The target was a putative Fis-like DNA-binding protein from Sutterellaceae. Its site was a mostly helical surface, crossed by a loop, where hydrophobic side chains lay among charged ones.

Target sequence: MTEAEKKQGDNEQDELARLVVSRVEDYVRDLDGVDGLPIHGMIVSAVERPLFRWAMNKAGQNQKLAAKILGINRNTLHKKLREQGFWNAP

The starting design was a 66-residue minibinder that laid two helices against this site: SSNLSPEERAEKAELRKLMDEMVESAKEIGAKKMDKLEKRGVPKERADRIYSNFVGIVKTALAMFQ

Modelled complex:
Amino acid sequence: MTEAEKKQGDNEQDELARLVVSRVEDYVRDLDGVDGLPIHGMIVSAVERPLFRWAMNKAGQNQKLAAKILGINRNTLHKKLREQGFWNAP
Amino acid sequence: SSNLSPEERAEKAELRKLMDEMVESAKEIGAKKMDKLEKRGVPKERADRIYSNFVGIVKTALAMFQ
Repeated sequence: MTEAEKKQGDNEQDELARLVVSRVEDYVRDLDGVDGLPIHGMIVSAVERPLFRWAMNKAGQNQKLAAKILGINRNTLHKKLREQGFWNAP
Repeated sequence: SSNLSPEERAEKAELRKLMDEMVESAKEIGAKKMDKLEKRGVPKERADRIYSNFVGIVKTALAMFQ
């Protein structure tokens, strides 16, 4: 990294990423020998549930528009919404 | 910045509410998993650490948006 300002912005994001990885490593270490805690699925679910609710609200419950807002495939959104049980209006 | 328009303040508040809901979602998911671990005989102290680390992962990742 040579340009100081570009390096400074990249370094801040790199440090946050390293902190995330460090916390994941702590989690995995404490999990050693324990099944049933799929970290990928747990993190994805924790973030996706409120995010999809937010996007559907913004889209007026239109899944096609919500998928555009989220930047994901419409069929992927439909499947995830079905799996999460998000058909009830809040 | 104190110069945010009303629309910008509303958008920022909406984002903060979304991030708070993500943390609460993580706590809910984590608590359900820890209940299962304790029923399997995992010591409470270990389950508490796993829970705190999991919630911490989500909080730390969300810091990138603040």

Every structure and binding outcome here came from prediction, and nothing was measured. Each variant was built on the working design, meaning the best one so far, and compared with it.

Incorporating L18F was predicted to reduce affinity. From the binder's first helix, phenylalanine touched target P50, L51 and W54 just as leucine had. Nearby, however, binder E14 lost its salt bridge to target K58, and binder M22 and S25 lost some packing, suggesting that the larger ring displaced its neighbours.

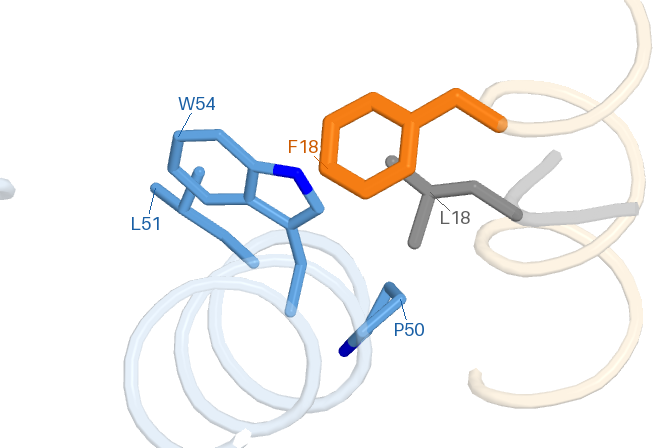
L18F beside target P50, L51 and W54, with the old side chain gray, the new one orange and target residues blue. Throughout, dashed lines are the polar contacts of just the one model drawn; the description keeps to bonds found in a majority of the models.

K33Q probably left the binder holding the target about as tightly, according to the prediction. Glutamine kept this first-helix position against target L37 and M42 and added packing and a hydrogen bond with target Y27. A new hydrogen bond may only repay the cost of shedding water. The working design kept its lysine.

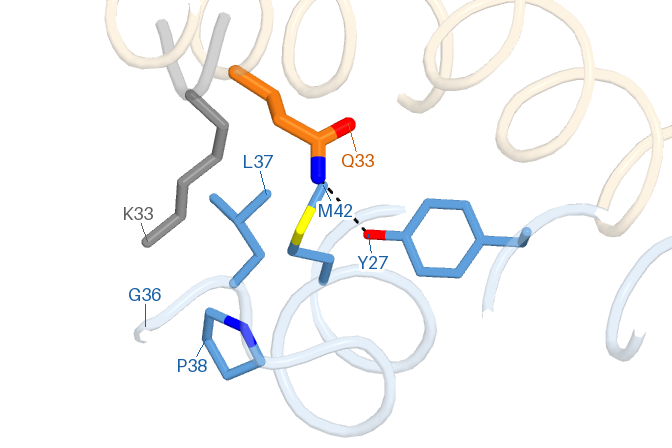
K33Q with target Y27, L37 and M42.

The N53D form gripped the target more tightly in the model and became the working design. On the second helix, asparagine had rested against target Y27 and hydrogen-bonded to target D30. Aspartate kept the Y27 contact and also touched target D26, but lost the hydrogen bond and put a negative charge near both D26 and D30. Like charges normally repel, so the contacts did not readily explain the gain.

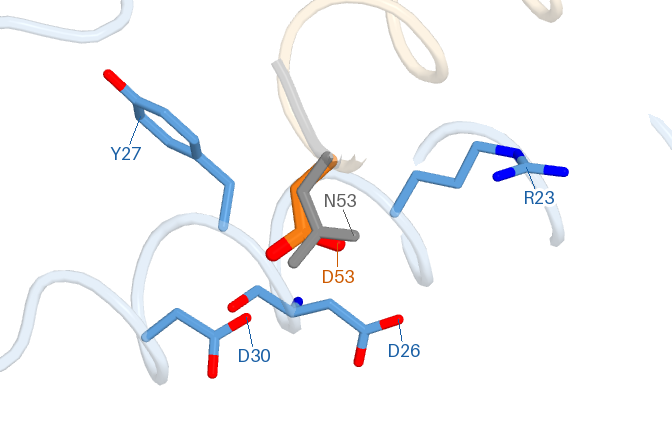
N53D with target R23, D26, Y27 and D30.

What I29P did to predicted binding was reduce it sharply. Isoleucine had lain against target M42, S45 and A46, whereas the proline variant could not be placed reliably on the target. Proline lacks the backbone hydrogen-bond donor that a helix needs, so it may have distorted the first helix as well as removing packing.

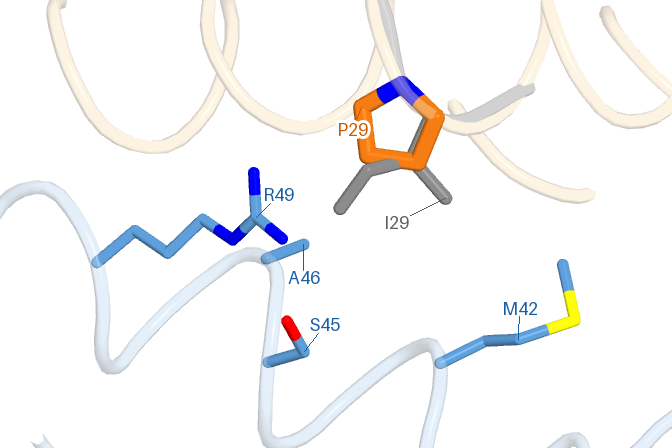
I29P with target M42, S45, A46 and R49.

For I57Y, computed affinity was severely compromised. Isoleucine on the second helix had fitted among target R23, V24, Y27 and I43. Tyrosine reached target V20 but lost Y27. A long ring with a polar tip was probably a poor match for a largely hydrophobic space suited to a compact, branched side chain.

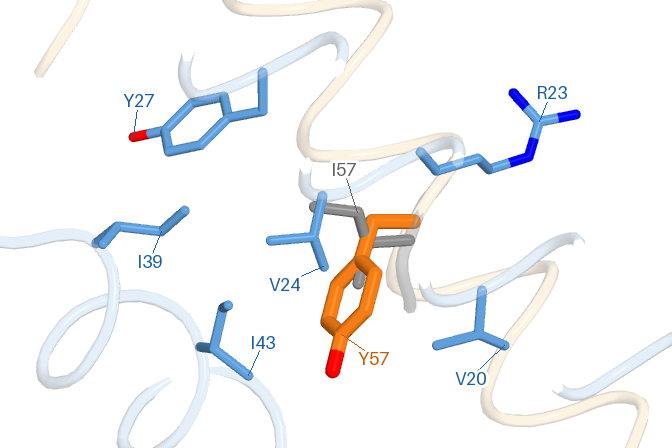
I57Y among target V20, R23, V24, Y27 and I43.

Incorporating V42A was expected to lower affinity greatly. Valine, in the loop between the binder's helices, had only grazed target V34, and alanine made no lasting contact. So small a change at the interface hardly explained the loss, though valine may have supported the binder's own turn.

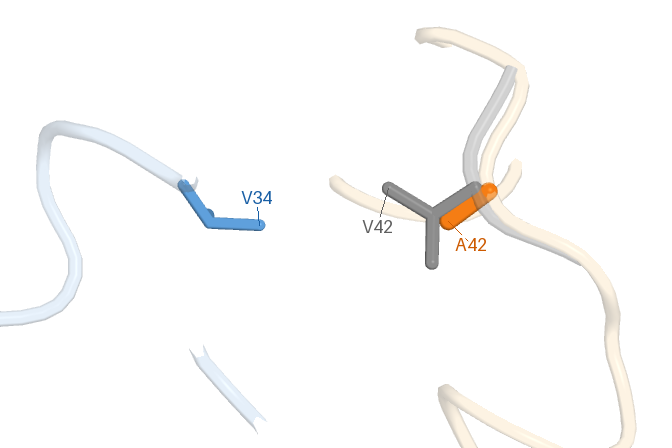
V42A near target V34.

R46Q probably left the binder more tightly bound, by the prediction, and it joined N53D in the working design. Arginine on the second helix had hydrogen-bonded to the backbone of target D30, while glutamine bonded to the backbones of both D30 and L31. Binder R49 also gained packing against target D30, and binder I50 against target L37. The shorter side chain may have let this end of the helix settle closer.

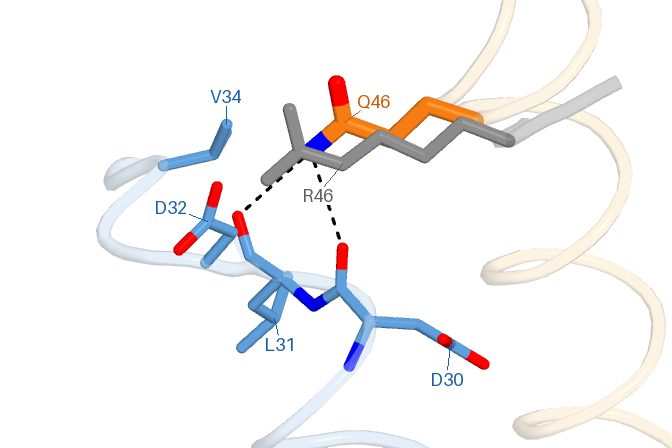
R46Q with target D30, L31, D32 and V34.

The R49M form held the target less tightly in the model. Methionine still lay against target D30 from the second helix, but could not make arginine's salt bridge to it. A new contact between binder V42 and target V34 apparently did not make up for the missing charge.

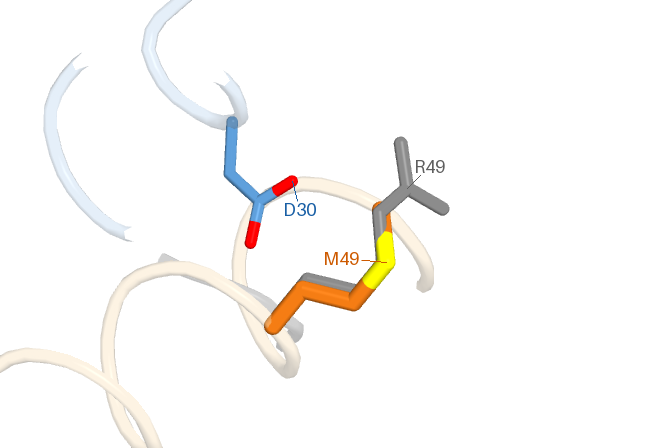
R49M beside target D30.

What E21D did to predicted binding was essentially nothing, and it was not kept. Both acids merely brushed target P50 from the first helix, so shortening the side chain presumably had little to disturb.

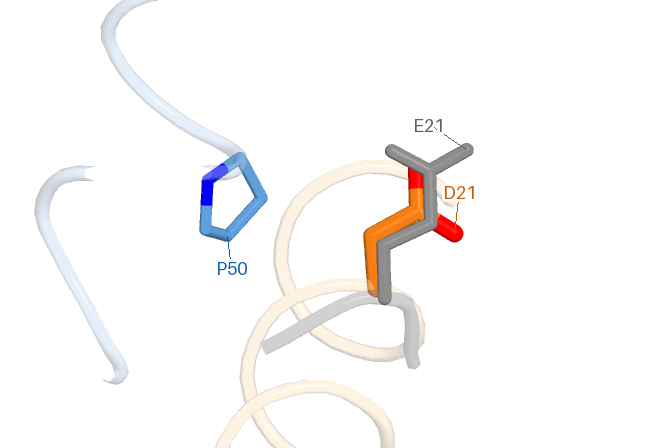
E21D near target P50.

For K59A, modelled affinity was about unaltered, and lysine stayed. Neither residue at this second-helix position made a persistent contact with the target. Binder T60 lost its packing against target R23 at no evident cost.

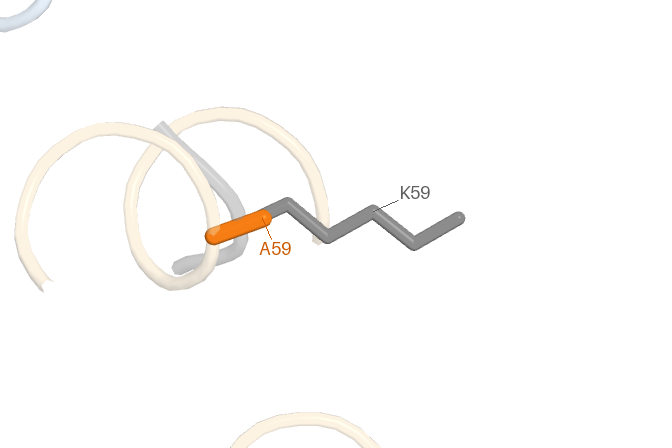
K59A, with no target residue close enough to be drawn.

Incorporating V58S was predicted to cut affinity steeply. Valine had made only glancing contact with target A46, and serine had no stable contact, which left the size of the loss unexplained. One possibility is that valine helped pack the second helix against the first, a job ill suited to a small polar residue.

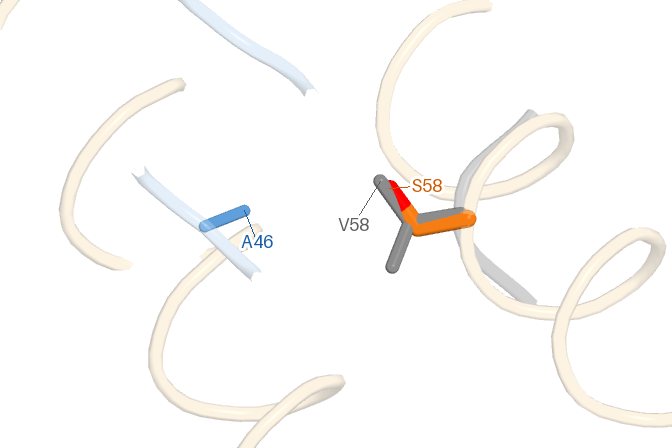
V58S near target A46.

L37Y probably left the binder less tightly bound, as modelled. Tyrosine on the first helix kept leucine's contacts with target V34 and the target's own L37, and hydrogen-bonded to the backbone of target D35. But binder R40 lost its bond to that backbone, and binder F54 and I57 both lost contact with target Y27. Making room for the ring seemed to cost more than its hydrogen bond returned.

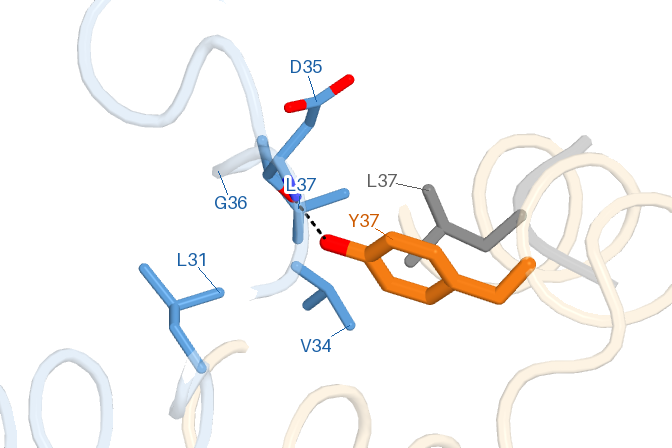
Binder L37Y with target V34, D35 and L37.

The R49E form had a far weaker predicted grip. Glutamate still touched target D30, but replaced a salt bridge with a pair of like charges. Binder Q46 shifted a backbone hydrogen bond from target L31 to D32, and binder I50 lost target L37. Together with R49M, this suggested a preference for charge at this position: positive over neutral, and neutral over negative.

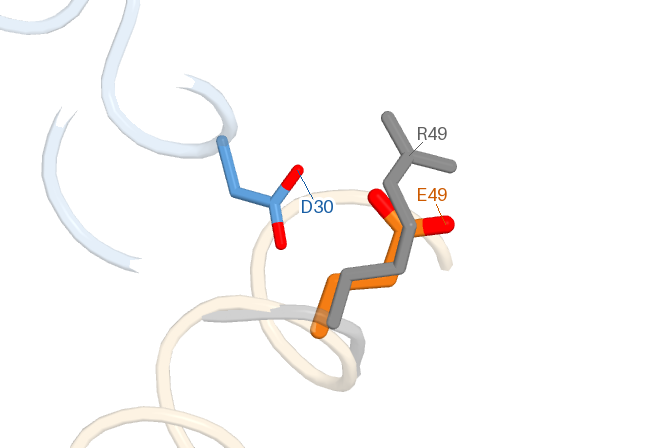
R49E beside target D30.

What A61L did to computed binding was improve it, and the mutation was carried into the working design. Alanine on the second helix had scarcely reached target V20. Leucine nestled against both V20 and target I43, while binder F54 gained contact with target I39. The longer side chain likely filled hydrophobic space that alanine had left open.

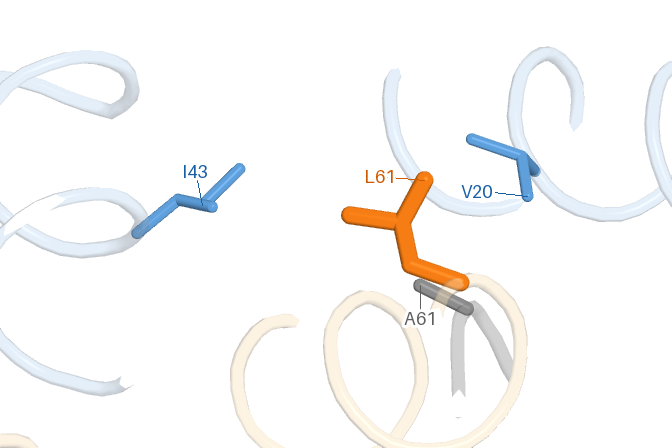
A61L with target V20 and I43.

For F54L, predicted affinity was badly compromised. From the second helix, phenylalanine had spanned target Y27, I39, M42 and I43, of which leucine retained only M42. Binder I50 also lost target L37, and binder L61 lost target I43. Hydrophobic character alone appeared insufficient without the breadth of the ring.

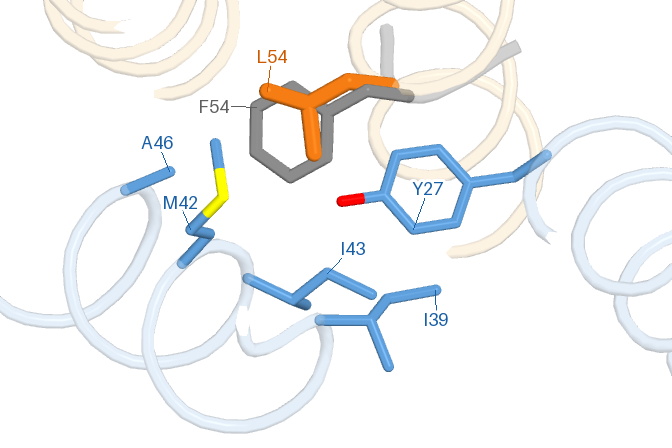
F54L among target Y27, I39, M42 and I43.

Incorporating G56V was expected to leave affinity much the same, so glycine remained. Valine on the second helix leaned on target R23, which glycine had only skimmed, but binder T60 lost its hydrogen bond to that arginine. The two effects may have cancelled.

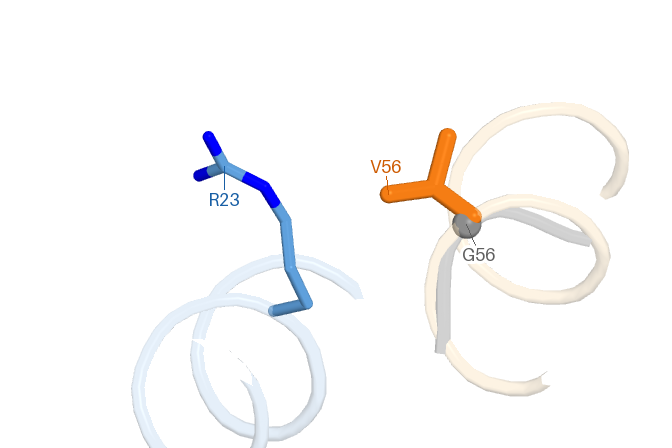
G56V beside target R23.

S25F probably left the binder far less tightly bound, judging by the prediction. Serine on the first helix had tucked against target A46 and P50 and hydrogen-bonded to the A46 backbone. Phenylalanine also touched target S45 and R49, but gave up that bond, and its bulk may have wedged apart closely meeting helices.

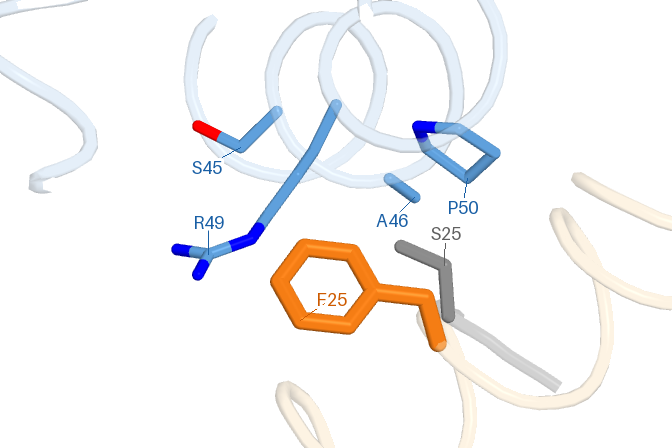
S25F with target S45, A46, R49 and P50.

The T60L form gripped about as tightly in the model and was not adopted. Leucine kept this second-helix position against target L19 and V20 but lost threonine's hydrogen bond to target R23. That arginine instead hydrogen-bonded to binder S52 and formed a salt bridge with binder D53, while binder F54 lost target I39 and binder I57 lost target I43. Gains and losses seemed to balance.

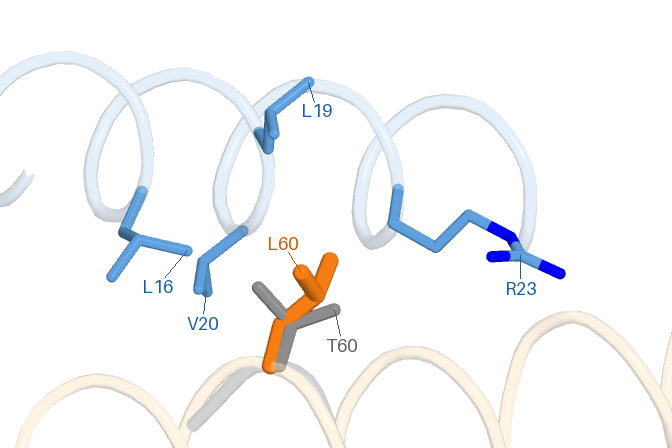
T60L with target L16, L19, V20 and R23.

The best design overall carried N53D/R46Q/A61L. It was predicted to bind far better than the starting design, with a confidently modelled interface.

Final sequence: SSNLSPEERAEKAELRKLMDEMVESAKEIGAKKMDKLEKRGVPKEQADRIYSDFVGIVKTLLAMFQ

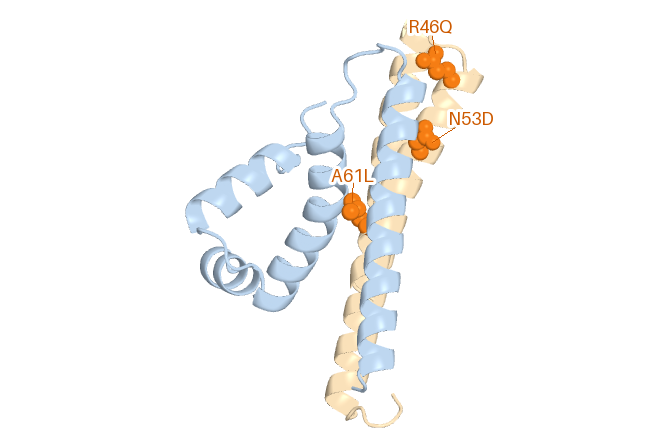
The final complex, with the target pale blue, the binder pale orange and the side chains of N53D/R46Q/A61L as orange spheres.

Against this target, the predictions favored a closely fitted hydrophobic face on the binder's second helix: aromatic F54, branched I57 and leucine at position 61, covering the patch around target V20, Y27, M42 and I43. Near target D30, they favored glutamine at binder position 46 for backbone hydrogen bonds, a positive charge at 49 and, for unclear reasons, aspartate at 53. On the first helix, they favored aliphatic L18, I29 and L37 and a small, hydrogen-bonding S25. Binder positions 21, 33, 56, 59 and 60 tolerated the mutations tried without benefit.

The predictions argued against aromatic rings at binder positions 18, 25, 37 and 57, proline at 29, a smaller residue at 54, and a neutral or especially a negative one at 49. They also favored keeping binder V42 and V58, even though these valines hardly met the target.